The target is a response regulator from Neokomagataea: MTHSRTALVVEDDFIIRLCLTEFLEGEGFSVAEASGLEEVEAILDGGTTFDVLITDYYLTNSTGPEVVSAARKKQPSLPVIYISGNDVAPDGTSPLARHLTKPYALEDVLSAIDALTISSSR

The starting nanobody, numbered sequentially along the chain: QVQLQESGGGVVGPGGSLRLACAFSGRIDDVFLMAWFRQTPGEERDFVAAIFVKRGNTSYGDFVEGRFTITRDNAKNTVNLQMNFLKPEDTADYYCAAVEMDGGGIVFLYWGQGTQVTVSS

Every structure and every effect on binding described here comes from computation, not from experiment.

The first variant makes R55K, G104D and G105D in the starting design, our initial reference. Arg55 in CDR2 forms a salt bridge with target Glu22 and lies against Gly26, while the two CDR3 glycines graze target Tyr104 and Ala105. With these mutations in place, the target is predicted to be engaged far worse. No reliable pose emerges, though adjacent carboxylates may be hard to accommodate where there were no side chains.

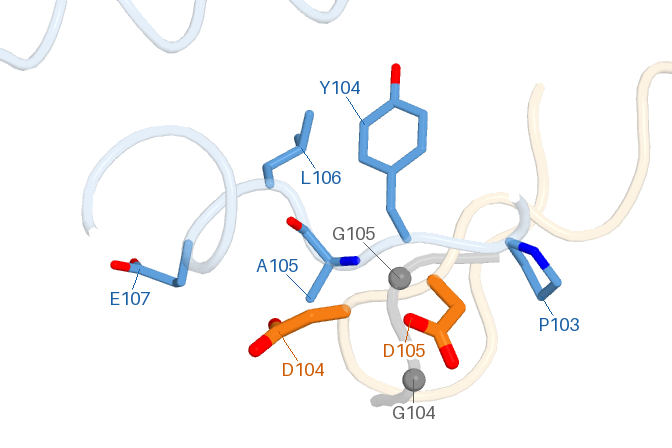
G104D and G105D beside target Pro103 to Glu107, with old side chains gray, new ones orange and target residues blue. Here and below, any dashes link polar atoms that lie close in one sampled model; only those that persist from model to model count as bonds in the text.

A50I and S59N change two CDR2 residues that only brush target Leu18. The probable effect is a large impairment. The binder cannot be placed with confidence, so I can only suspect that there is little spare room beside that leucine.

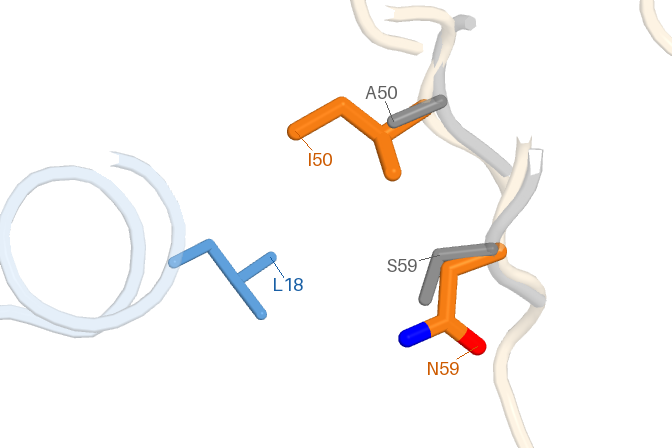
A50I and S59N around target Leu18.

Next come L33I, F52W, G104V and L109V. Leu33 in CDR1 rests on target Leu18, Phe52 in CDR2 on Leu18 and Glu22, and Leu109 in CDR3 on Ile15, while Gly104 skims the target loop. Once these are made, the binder is expected to grip more loosely than the reference. Its pose is uncertain, and the loss cannot be assigned to any one mutation.

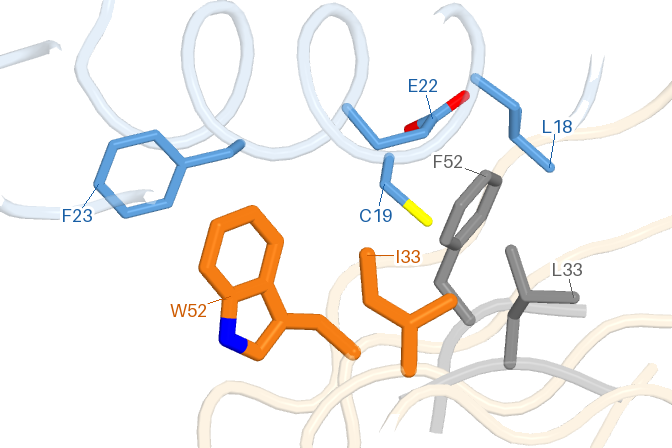
F52W and L33I with target Leu18, Cys19, Glu22 and Phe23.

F52L, G104R and G105A replace the ring on target Leu18 and Glu22 and both glycines beside the target loop. According to the prediction, they make the binder worse at holding the target. Arg104 reaches target Glu107 and the new alanine meets target Ala105, but Leu52 keeps only Glu22. Binder Asn57 also loses its hydrogen bond to that glutamate, and Arg55 leaves target Gly26. The losses in CDR2 seem to outweigh the gains in CDR3.

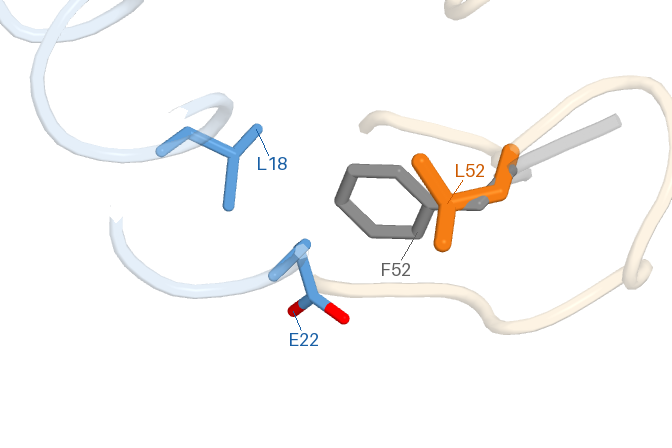
F52L beside target Leu18 and Glu22.

F52L is then paired with V99I, which changes a CDR3 valine lying against target Cys19. Computed binding is far worse than that of the reference, with no trustworthy pose to explain it. Both variants with Leu52 have now lost ground, which casts suspicion on it without isolating it.

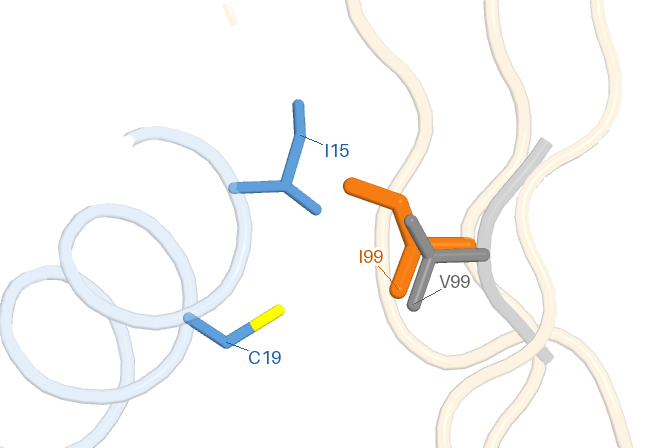
V99I near target Ile15 and Cys19.

Another variant combines T58L, V99I and L109V. Thr58 in CDR2 has no steady contact, Val99 touches target Cys19, and Leu109 touches target Ile15. On evaluation, this binder is predicted to bind more strongly, and it becomes the reference with all three mutations. Ile99 and Val109 now both sit against target Ile15, while Leu58 stays out of the interface. Enlarging one side chain and trimming the other may fit that hydrophobic knob better.

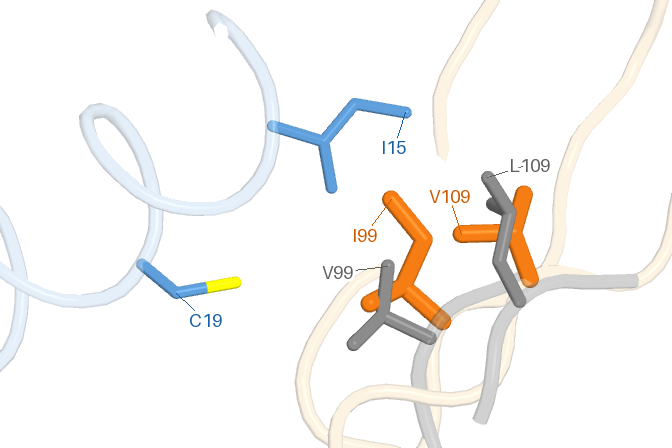
V99I and L109V with target Ile15 and Cys19.

On this background, F52S removes the ring from target Leu18 and Glu22, and M101L alters the CDR3 residue on target Leu106. With both in place, modelled engagement improves, and the pair is carried into a new reference. Ser52 hydrogen-bonds to target Glu22, and Leu101 keeps the methionine's partner. Elsewhere, Leu33 gains target Cys19, Val107 gains target Ile16, and Gly105 makes a backbone-to-backbone hydrogen bond with target Leu106. A hydroxyl suits a carboxylate, but closer seating of CDR3 could matter as much.

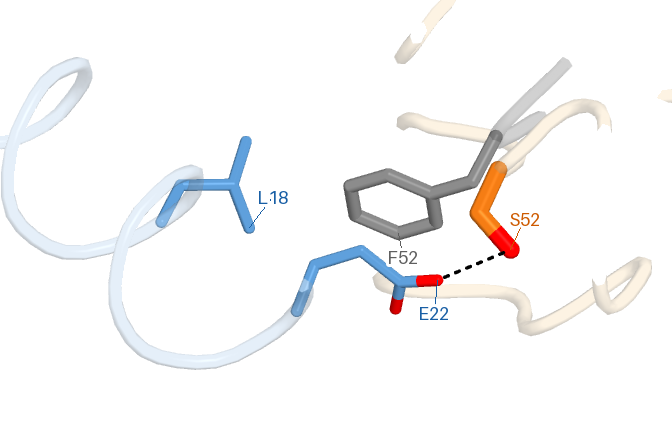
F52S next to target Leu18 and Glu22.

S52F, I99F and V107L enlarge three side chains. Ser52 bonds to target Glu22, Ile99 now only grazes target Ile15 and Cys19, and Val107 in CDR3 nestles among target Ile16, Cys19 and Leu106. The likely result is a severe impairment. No dependable pose is found, and my guess is that the added bulk overcrowds the interface as it stands.

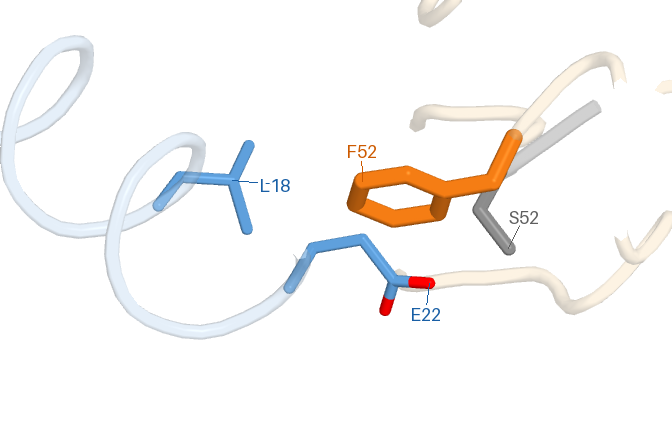
S52F with target Leu18 and Glu22.

F32W, L101F and V107L change three residues that all touch target Leu106. Phe32 in CDR1 also covers target Cys19, Glu22 and Phe23. Once the mutations are made, the predicted grip is much looser than that of the reference. Trp32 and Phe101 keep the old partners and Ile99 gains target Ile15, but Leu107 retains only Cys19, the Gly105 backbone bond goes, and framework Trp111 leaves target Ile15. Larger groups converging on one leucine may prop CDR3 away.

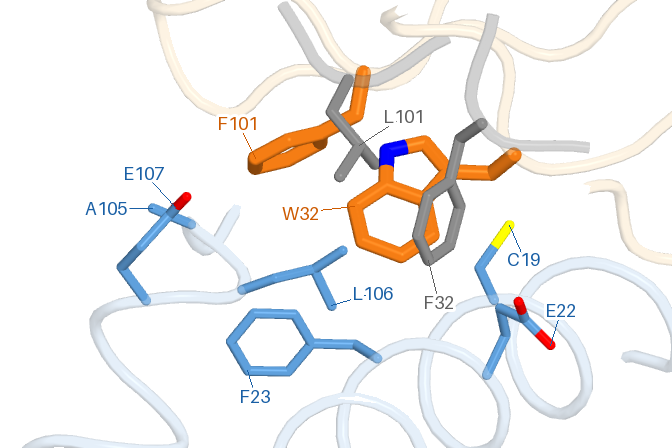
F32W and L101F among target Cys19, Glu22, Phe23 and Leu106.

N57T and G104R replace an asparagine bonded to target Glu22 and a glycine skirting target Ala105, Leu106 and Glu107. According to the prediction, the binder is about equally good at holding the target, so the reference stays. Thr57 preserves the hydrogen bond, and Arg104 hardly reaches target Ala105. Added contacts of Ile99 with target Ile15 and Ile106 with target Pro103 bring no evident benefit. Position 57 appears to accept another small donor.

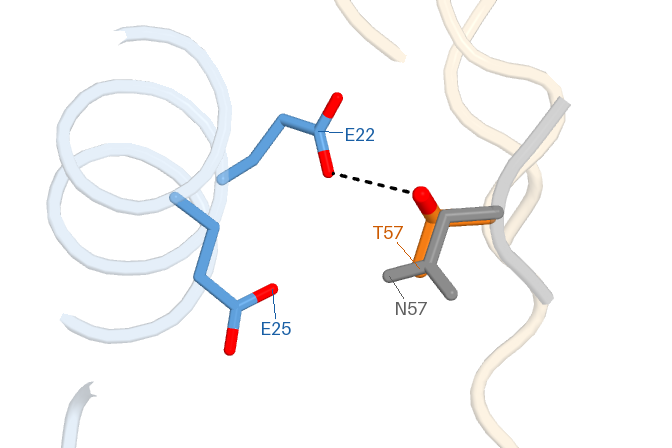
N57T near target Glu22 and Glu25.

The next variant carries F32Y, R55N, G104Y and G105L. Phe32 spans the target helix and Leu106, Arg55 pairs with both target Glu22 and Glu25, and the glycines run along the target loop, Gly105 bonding to Leu106. Predicted binding is far worse than that of the reference. Tyr32 bonds to the backbone of target Phe23 but packs only against Cys19, and Asn55 forms neither salt bridge. Binder residues 104 and 105 both make backbone bonds to target Tyr104. Some packing is gained elsewhere, but Val107 and Trp111 lose their helix contacts. The new hydrogen bonds apparently cannot repay the lost charge pairing and packing.

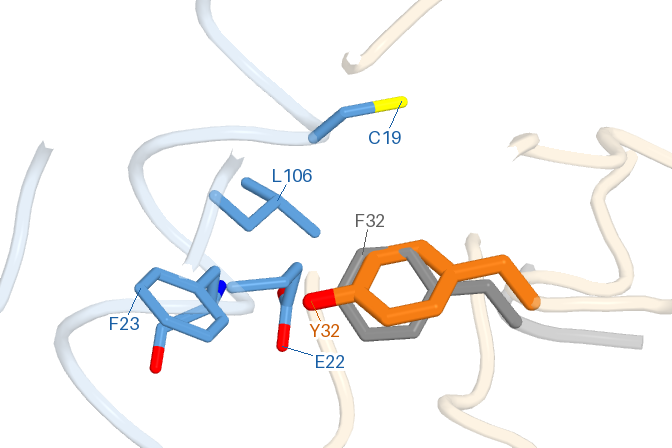
F32Y with target Cys19, Glu22, Phe23 and Leu106.

F32V, S52R, R55K and I106G alter three partners of target Glu22, along with a CDR3 isoleucine resting on target Ala105. When evaluated, this binder is computed to bind much more weakly than the reference. Its placement is unresolved, so contacts offer no explanation, though shrinking two hydrophobic residues plausibly costs buried surface.

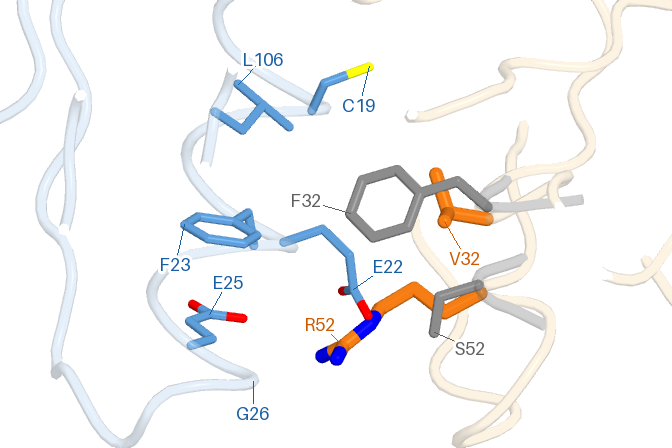
S52R and F32V, laid onto the earlier design's pose, near target Cys19, Glu22, Phe23 and Glu25.

L33G now comes with S52F, I99F and V107L. Leu33 lies across target Leu18, Cys19 and Glu22; Ser52 bonds to that glutamate, Ile99 grazes the helix, and Val107 touches target Ile16, Cys19 and Leu106. With these in place, the target is predicted to be engaged better, and all four pass into the new reference. Gly33 makes no steady contact, but Phe99 spreads over target Ile15, Leu18 and Cys19, Phe52 covers Leu18 and Glu22, and Leu107 meets Cys19. Binder Phe47 and Ile106 pick up target Leu18 and Pro103, respectively. The other three mutations fared far worse on the same reference without L33G, so the glycine makes the difference in this combination. Most likely, removing the leucine opens room for the rings.

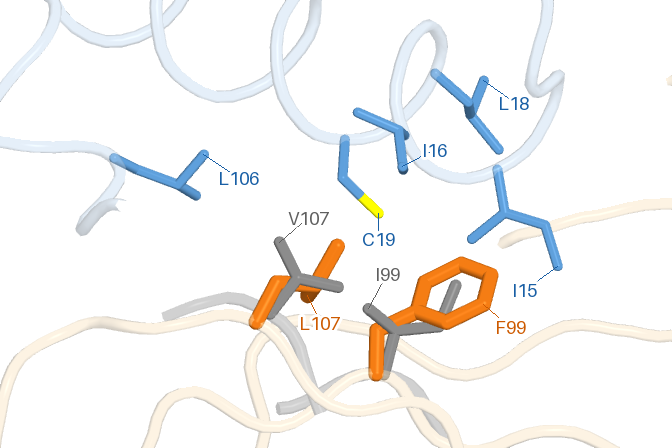
I99F and V107L among target Ile15, Ile16, Leu18, Cys19 and Leu106.

F32V, R55F and I106L replace the ring spanning the target helix and Leu106, the arginine paired with target Glu22 and Glu25, and the isoleucine on target Pro103. A large impairment is the probable outcome. Val32 reaches only target Leu106, Phe55 lies on target Gly26 and Glu27 without salt bridges, and the new leucine keeps Pro103. Phe52 and Asn57 add helix contacts, but Leu101 and Gly105 both release target Leu106. I suspect that both the ring at 32 and the charge at 55 are missed.

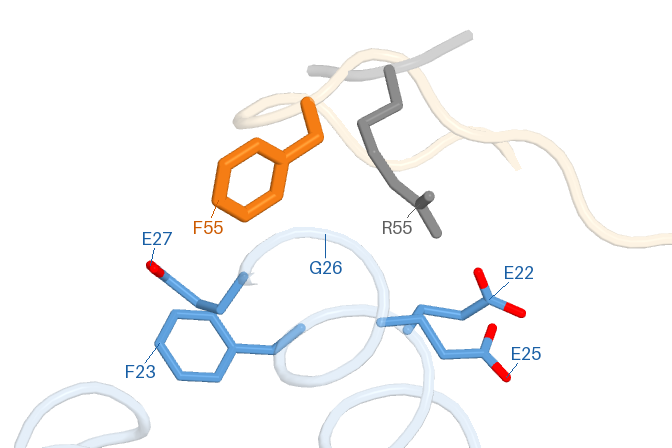
R55F beside target Glu22, Glu25, Gly26 and Glu27.

L101K, G104K, I106F and V109G all fall in CDR3. On the target, Leu101 touches Leu106, Gly104 grazes Ala105, Ile106 rests on Pro103 and Val109 on Ile15. Once they are made, the binder is expected to hold on more loosely than the reference. Lys104 finds target Pro103 and Phe106 reaches target Cys19, Tyr104 and Leu106, but Lys101 scarcely makes contact and Gly109 has no steady partner. Phe99 also loses target Leu18, and the Gly105 backbone bond breaks. Giving up two aliphatic contacts probably costs more than the new ring returns.

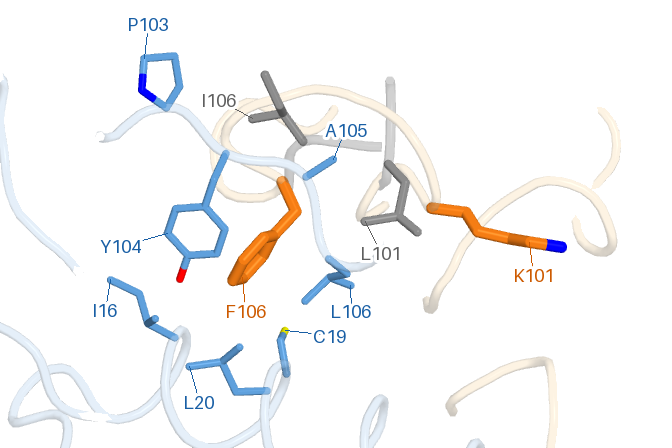
I106F and L101K with target Cys19, Pro103, Tyr104 and Leu106.

F32L, F52L, G104Q and L107V change both rings flanking target Glu22, the glycine near target Ala105 and the leucine on target Cys19. According to the prediction, they make the binder far worse at holding the target. There is no credible pose to inspect, but the result agrees with the earlier losses in variants that put leucine at 52 or shrink residue 32.

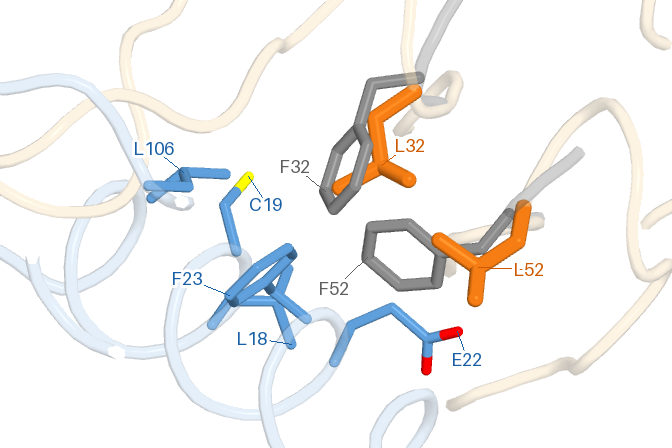
F52L and F32L, laid onto the earlier design's pose, with target Leu18, Cys19, Glu22, Phe23 and Leu106.

F32Y and F52M address the same rings, Phe32 on target Cys19, Glu22, Phe23 and Leu106, and Phe52 on target Leu18 and Glu22. Modelled binding is worse than that of the reference. Tyr32 keeps most of the packing and bonds to the backbone of target Cys19 and Phe23. Met52 retains both partners, but Phe47 loses target Leu18. The contacts explain little here; burying a hydroxyl or ordering a flexible methionine may carry a cost.

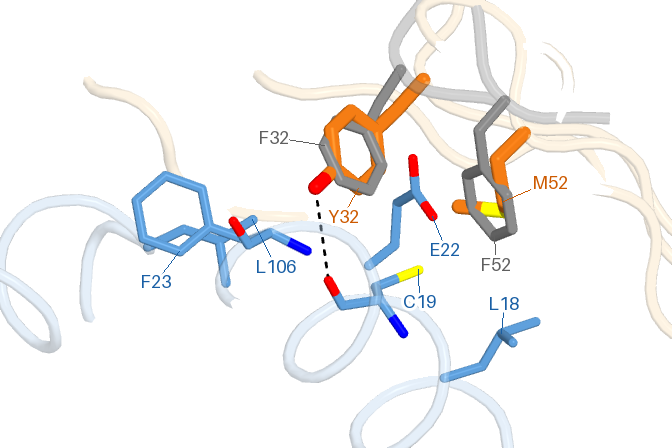
F32Y and F52M against target Leu18, Cys19, Glu22, Phe23 and Leu106.

The best design overall carries L33G, T58L, V99F, M101L, V107L and L109V, and has a confidently modelled interface with far better predicted binding than the start: QVQLQESGGGVVGPGGSLRLACAFSGRIDDVFGMAWFRQTPGEERDFVAAIFVKRGNLSYGDFVEGRFTITRDNAKNTVNLQMNFLKPEDTADYYCAAFELDGGGILFVYWGQGTQVTVSS

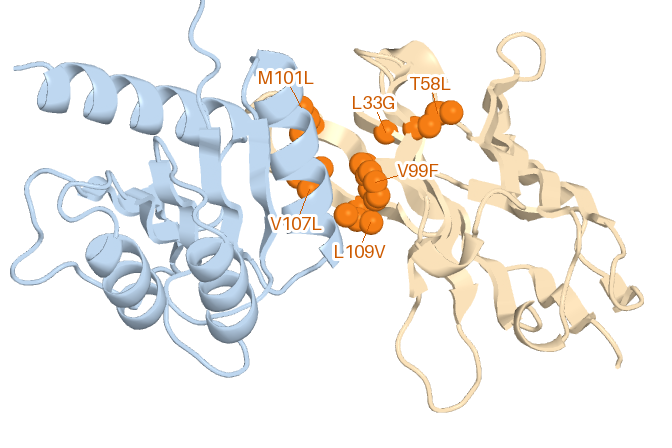
The whole final complex, target pale blue and binder pale orange, with side chains that differ from the start as orange spheres.

The predictions favor a binder that covers the hydrophobic face of the target helix at Phe14, Ile15, Leu18 and Cys19. Framework Phe37, Phe47 and Trp111 do this together with phenylalanines at 52 and 99 and aliphatic residues at 107 and 109, a combination favored with glycine at 33 but not with leucine. Serine at 52 also serves, in the background that keeps Leu33. Further along the helix, target Glu22 and Glu25 are best met by Arg55, with a small hydrogen-bond donor at 57 for Glu22. Binder Phe32 links the helix to target Leu106. Every variant replacing Phe32 or Arg55 loses ground, although neither is ever changed alone.

At the target loop, the predictions favor hydrophobic residues at binder 101 and 106, and Gly105 with its backbone bonded to target Leu106. They argue against adding bulk without making room, against leucine at 52, and against trading established packing or salt bridges for new contacts at the edge of the site.